Side-chain chemistry at an antibody interface with the RimM PRC barrel

A site that mixes hydrophobic side chains, charged groups and exposed backbone poses a particular chemical problem: a binder must cover the nonpolar surface without leaving buried polar groups unpaired. Such a site, formed from strands and loops, lay on the PRC barrel domain of the ribosome maturation factor RimM from Carboxydothermus hydrogenoformans. All structures and binding outcomes described here were computed, and none was measured.

The target sequence was: ENEFYLFQLKGLTVYDLNYQKIGVVRTVLKNPANDLLVIDTIHDKELLLPFIKVFVKEVNLPEGFIKVELLPGM

The starting antibody Fv was: VH: QVQLQESGPGLVKPSETLSVTCTVSGGSISRSYDQWGWIRQPPGKGLEWIGSIFNYGIPNYNPSLKSRVTISVDTSKNQFSLKLSSVTAADTAVYYCARITLVIDYEEDPTATEITDHWGQGTLVTVSS VL: DIQMTQSPSTLSASVGDSVTITCRASQSIDSYLAWYQQKPGKAPKLLIYKASTLHSGVPSRFSGSGSGTEFTLTISSLQPDDFATYYCQQNYDGTYTFGQGTKLEIK

Residues were numbered sequentially along each chain, without an antibody numbering scheme. Each trial was made on the best design so far and compared with it.

The first trial combined heavy-chain N55T and Y56I in CDR-H2. Asn55 had grazed target Leu71, while Tyr56 had rested against target Ile52, Val54 and Phe55. Following these replacements, predicted binding was reduced, and both were discarded. Thr55 held no stable contact, and Ile56 met target Phe55 and Leu71. The smaller, branched side chain may have covered this hydrophobic patch less well, although the two effects could not be separated.

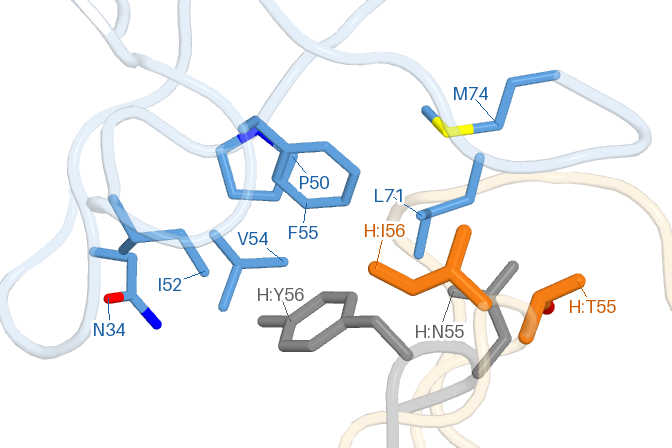
Heavy-chain N55T and Y56I near target Ile52, Val54, Phe55 and Leu71, with old side chains in gray, new ones in orange and target residues in blue. Here and below, any dashes link polar atoms that lie close in one sampled model; a bond that most other predictions lack is treated as absent in the text.

Heavy-chain Y106E replaced a CDR-H3 tyrosine that had hydrogen-bonded to target Glu46. Once it was introduced, the antibody became a weaker binder in the prediction, so the tyrosine stayed. Glu106 found no lasting partner, though heavy-chain Pro110 gained contact with target Leu29. Placing a carboxylate near target Glu46 was probably unfavorable.

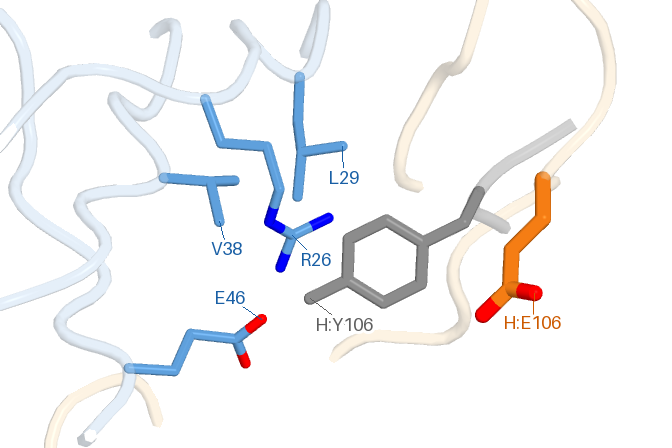
Heavy-chain Y106E with target Arg26, Leu29, Val38 and Glu46.

Heavy-chain Y106A removed the same hydrogen-bonding group, alongside light-chain Y92S, whose tyrosine had brushed target Pro32. In this model, the pair appeared to leave the antibody no better or worse at binding, and was not kept. Ala106 made no stable contact, and light-chain Ser92 still brushed the proline. Heavy-chain Asp109 and Pro110 lost their bonds to target Lys30, while heavy-chain Glu114 gained a hydrogen bond to target Asn31. The bond from Tyr106 thus seemed dispensable, suggesting that glutamate's charge had been the earlier difficulty.

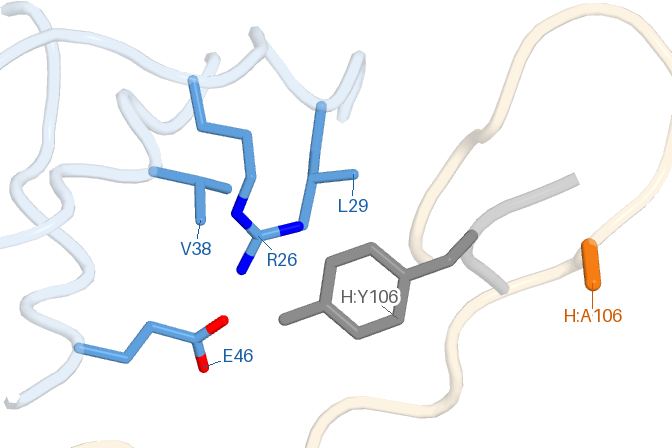
Heavy-chain Y106A with target Arg26, Leu29, Val38 and Glu46.

The next trial paired heavy-chain Y56I with light-chain Y32W, changing the tyrosines that lay on the target's Phe55 patch and Pro32, respectively. Judged against the best design so far, they conferred diminished predicted binding and were dropped. Light-chain Trp32 preserved the proline contact, whereas heavy-chain Ile56 had no steady hold, making it the likelier cause.

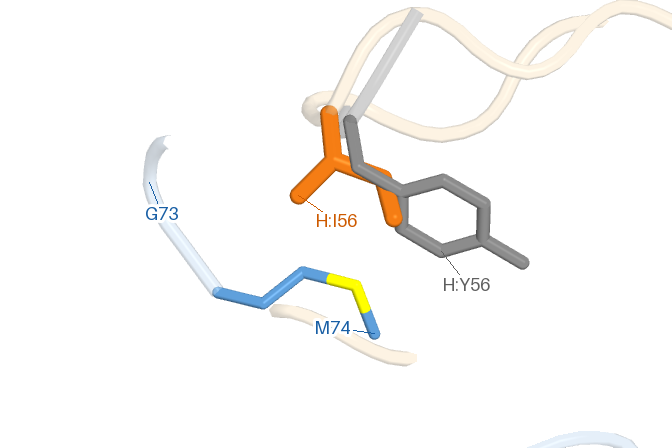
Heavy-chain Y56I with target Gly73 and Met74, the old binder superposed on the new pose.

Heavy-chain Y33S and Y106V removed a CDR-H1 ring lying on target Leu36 and Leu48 and the hydrogen bond to target Glu46. Following these replacements, predicted binding was greatly reduced, and neither was retained. The complex could not be modelled with confidence. Since alanine had been tolerated at heavy-chain position 106, suspicion fell on the loss of Tyr33, though a cost from valine could not be excluded.

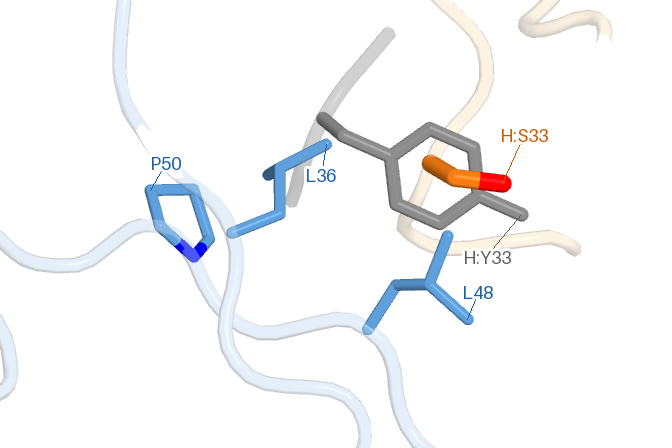
Heavy-chain Y33S with target Leu36, Leu48 and Pro50.

Heavy-chain Y56L, on its own, replaced the ring that covered target Ile52, Val54 and Phe55. With leucine introduced, the antibody became a weaker predicted binder, and the change was rejected. Leu56 made no persistent contact. Together with the isoleucine variants, this suggested that hydrophobicity was insufficient without the reach and flat face of tyrosine.

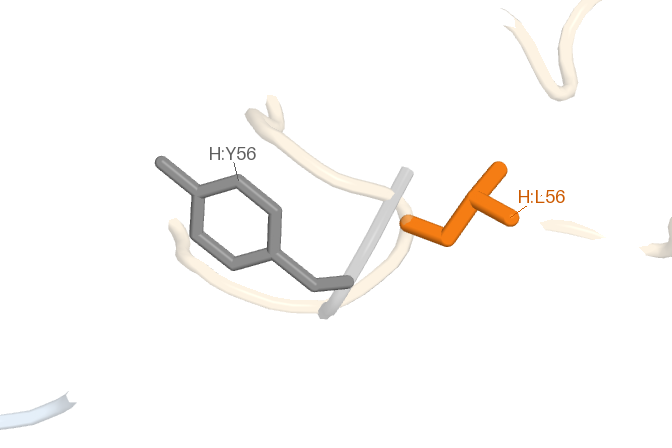
Heavy-chain Y56L, with the old binder superposed on the new pose and no target residue near enough to draw.

Heavy-chain D34Y and A112Y were then made together. Asp34 had no regular target contact, while Ala112 had touched target Leu29 and formed a backbone-to-backbone hydrogen bond with target Lys30. In this model, the pair appeared to leave the antibody far better at binding, and it became the best design so far. The pose shifted. Tyr112 kept the backbone bond, spread across target Leu29, Lys30, Asn31, Asn34 and Leu36, and hydrogen-bonded through its backbone to Asn31 and through its side chain to the backbone of Asn34. Heavy-chain Thr111 also settled against target Lys30. Filling this loop surface plausibly explained the gain, although heavy-chain Tyr34, still without stable target contact, might have helped indirectly.

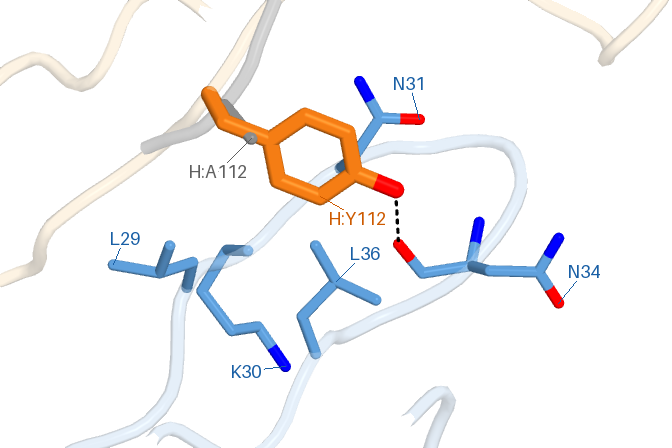
Heavy-chain A112Y with target Leu29, Lys30, Asn31, Asn34 and Leu36.

Heavy-chain Y56I and Y112T replaced one ring that now touched target Phe55, Leu71 and Met74 and another that spanned target Leu29 to Leu36. Judged against the best design so far, they conferred sharply diminished predicted binding and were discarded. No reliable pose emerged, perhaps because two separate anchors had been weakened at once.

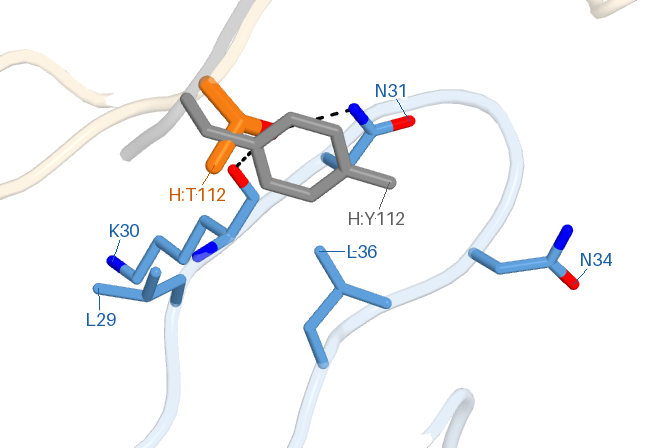
Heavy-chain Y112T with target Leu29, Lys30, Asn31, Asn34 and Leu36.

Heavy-chain I104A and Y112A shortened two side chains that shared target Leu29, the tyrosine also reaching target Asn34 and Leu36. Following these replacements, computed binding was much reduced, so both were set aside. Both alanines still touched Leu29, and Ala112 retained its backbone bonds, but its reach to Asn34 and Leu36 was gone. The pose moved, drawing heavy-chain Ile58 away from target Phe55 and Leu71. Backbone pairing apparently could not make up for the missing side-chain bulk.

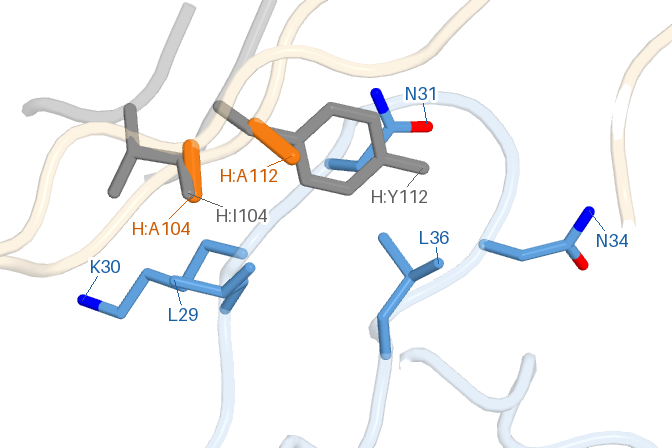
Heavy-chain I104A and Y112A with target Leu29, Lys30, Asn31, Asn34 and Leu36.

Heavy-chain L102F and Y112F altered a leucine that lightly touched target Leu36 and Leu48 and the tyrosine bonded to the backbone of target Asn34. Once they were introduced, the antibody became a far weaker predicted binder, and neither was carried forward. Phe102 packed against both leucines, so closer contact was no guarantee of improvement. Phe112 kept most of the tyrosine's contacts but lost Asn34.

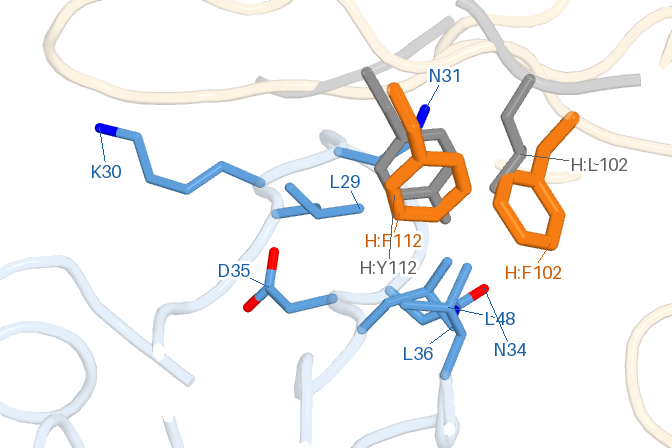
Heavy-chain L102F and Y112F with target Leu29, Asn31, Asn34, Leu36 and Leu48.

Heavy-chain I58V was combined with light-chain Y92D. The isoleucine had lain against target Val54, Phe55 and Leu71, and the tyrosine against target Pro32. In this model, the pair appeared to leave the antibody worse at binding, and was dropped. Val58 reached only Phe55, while light-chain Asp92 remained on the proline. Either the reduced hydrophobic cover or the charge beside a nonpolar ring could have been responsible.

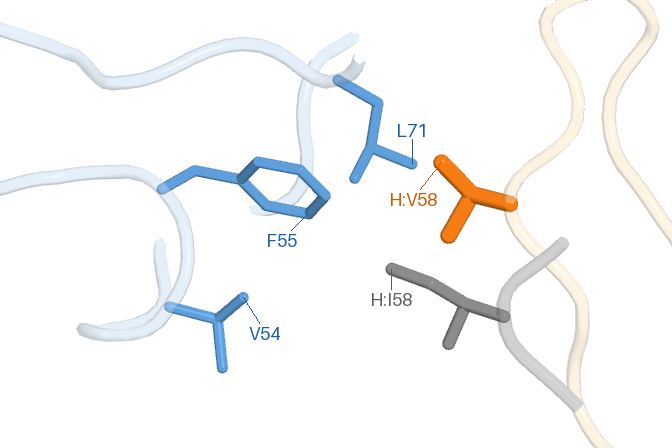
Heavy-chain I58V with target Val54, Phe55 and Leu71.

Heavy-chain Y112F alone removed just the hydroxyl that had bonded to the backbone of target Asn34. Judged against the best design so far, it conferred diminished predicted binding, and tyrosine was retained. The ring stayed on target Leu29, Lys30, Asn31 and Leu36, but contact with Asn34 disappeared, as did that between heavy-chain Tyr56 and target Phe55. The hydroxyl therefore seemed to matter in itself. The larger loss in the earlier double replacement suggested that heavy-chain Phe102 had carried an additional cost.

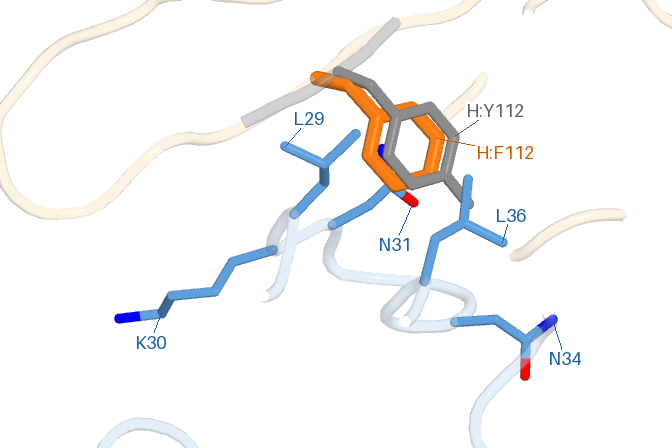
Heavy-chain Y112F with target Leu29, Lys30, Asn31, Asn34 and Leu36.

Heavy-chain N55Y and P59A changed two CDR-H2 residues that had no consistent target contact at this stage. Following these replacements, predicted binding was enhanced, and both were carried forward. Tyr55 just reached target Gly73 and Met74, Ala59 stayed out of contact, and heavy-chain Ser32 and Leu102 gained packing on target Leu48. These modest contacts did not clearly explain the gain, which might have reflected either the longer side chain or a loop freed of its proline.

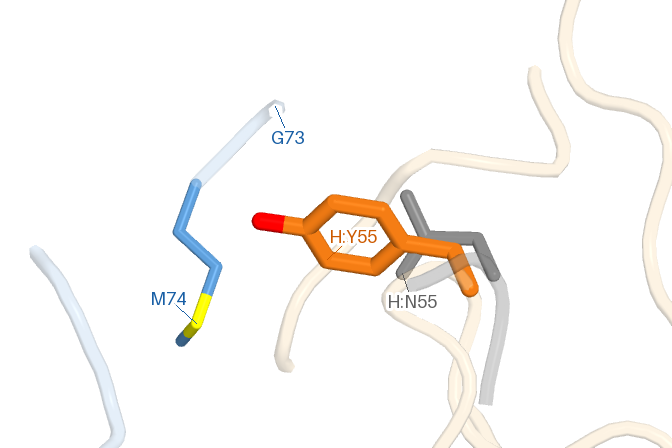
Heavy-chain N55Y with target Gly73 and Met74.

Heavy-chain S32G and Y33W replaced neighbors that both touched target Leu48, the tyrosine now also contacting and hydrogen-bonding to target Glu46. Once they were introduced, the antibody was predicted to be neither a tighter nor a weaker binder, and they were not adopted. Gly32 lost contact, while Trp33 lay on target Leu47 and Leu48 without the hydrogen bond. The larger ring may have offset what was lost.

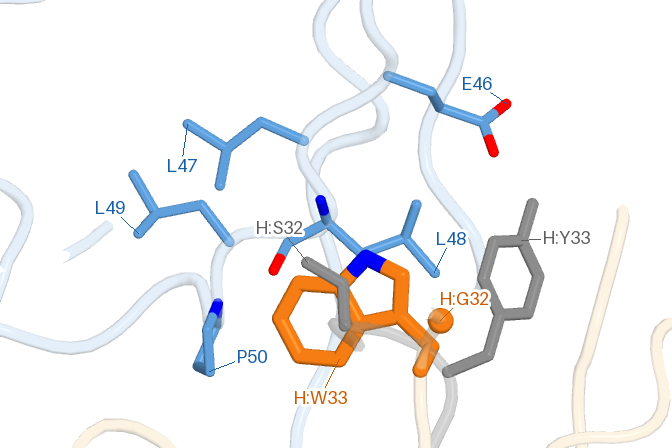
Heavy-chain S32G and Y33W with target Glu46, Leu47, Leu48 and Pro50.

Heavy-chain S32Q lengthened the small residue resting on target Leu48. In this model, it appeared to leave the antibody better at binding, and it became the best design so far. Gln32 hydrogen-bonded to the backbone of target Glu46 and Leu48 and packed along Leu47 and Leu48. Heavy-chain Tyr55 gained a bond to the backbone of target Gly73, while heavy-chain Leu102 left Leu48. Glutamine's amide, which can both donate and accept hydrogen bonds, probably suited this exposed strand backbone.

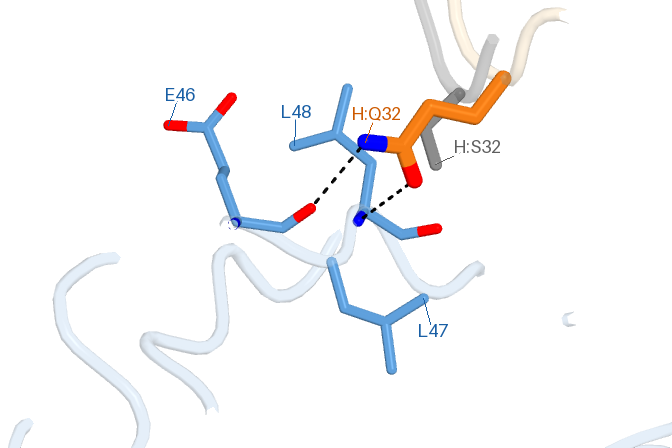
Heavy-chain S32Q with target Glu46, Leu47 and Leu48.

Heavy-chain L102I was paired with light-chain G94V. The leucine had rested on target Leu36, and the glycine had skimmed target Ala33. Judged against the best design so far, they conferred essentially no change in predicted binding and were not kept. Ile102 lightly touched target Leu36 and Leu48, and light-chain Val94 grazed target Ala33 and Asn34. Neither seemed to bury much new surface.

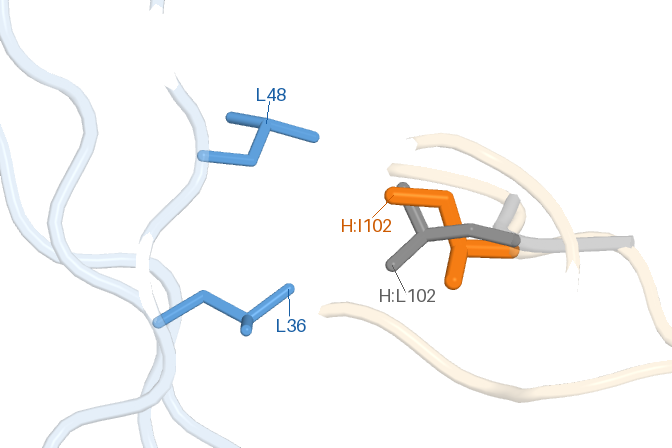
Heavy-chain L102I with target Leu36 and Leu48.

The best design overall carried heavy-chain S32Q, D34Y, N55Y, P59A and A112Y, with an unchanged light chain. Its interface was modelled confidently, and it was predicted to bind far better than the starting antibody.

Its sequence was: VH: QVQLQESGPGLVKPSETLSVTCTVSGGSISRQYYQWGWIRQPPGKGLEWIGSIFYYGIANYNPSLKSRVTISVDTSKNQFSLKLSSVTAADTAVYYCARITLVIDYEEDPTYTEITDHWGQGTLVTVSS VL: DIQMTQSPSTLSASVGDSVTITCRASQSIDSYLAWYQQKPGKAPKLLIYKASTLHSGVPSRFSGSGSGTEFTLTISSLQPDDFATYYCQQNYDGTYTFGQGTKLEIK

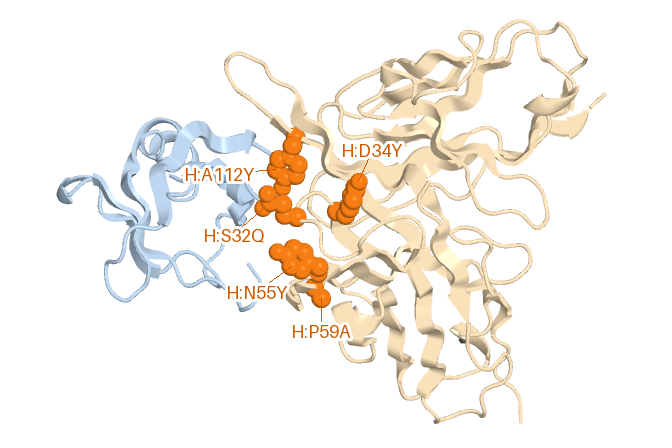
The final complex, with the target in pale blue, the binder in pale orange and side chains differing from the start as orange spheres.

Taken together, the predictions favored hydrophobic cover combined with hydrogen bonds to the target's backbone. The surface from target Leu29 to Leu36 was best served by tyrosine at heavy-chain position 112, with both ring and hydroxyl, supported by backbone pairing with target Lys30 and by aliphatic residues at heavy-chain positions 102 and 104. The strand from target Glu46 to Leu48 favored glutamine at heavy-chain position 32 beside an aromatic residue at 33. The patch around target Phe55 favored tyrosine at heavy-chain position 56 and probably isoleucine at 58, with heavy-chain Tyr55 reaching the backbone of target Gly73, while light-chain Tyr32 and Tyr92 covered target Pro32. The predictions argued against smaller side chains at heavy-chain positions 56 and 112, against a negative charge at 106 near target Glu46 and, less certainly, against serine at 33 or phenylalanine at 102.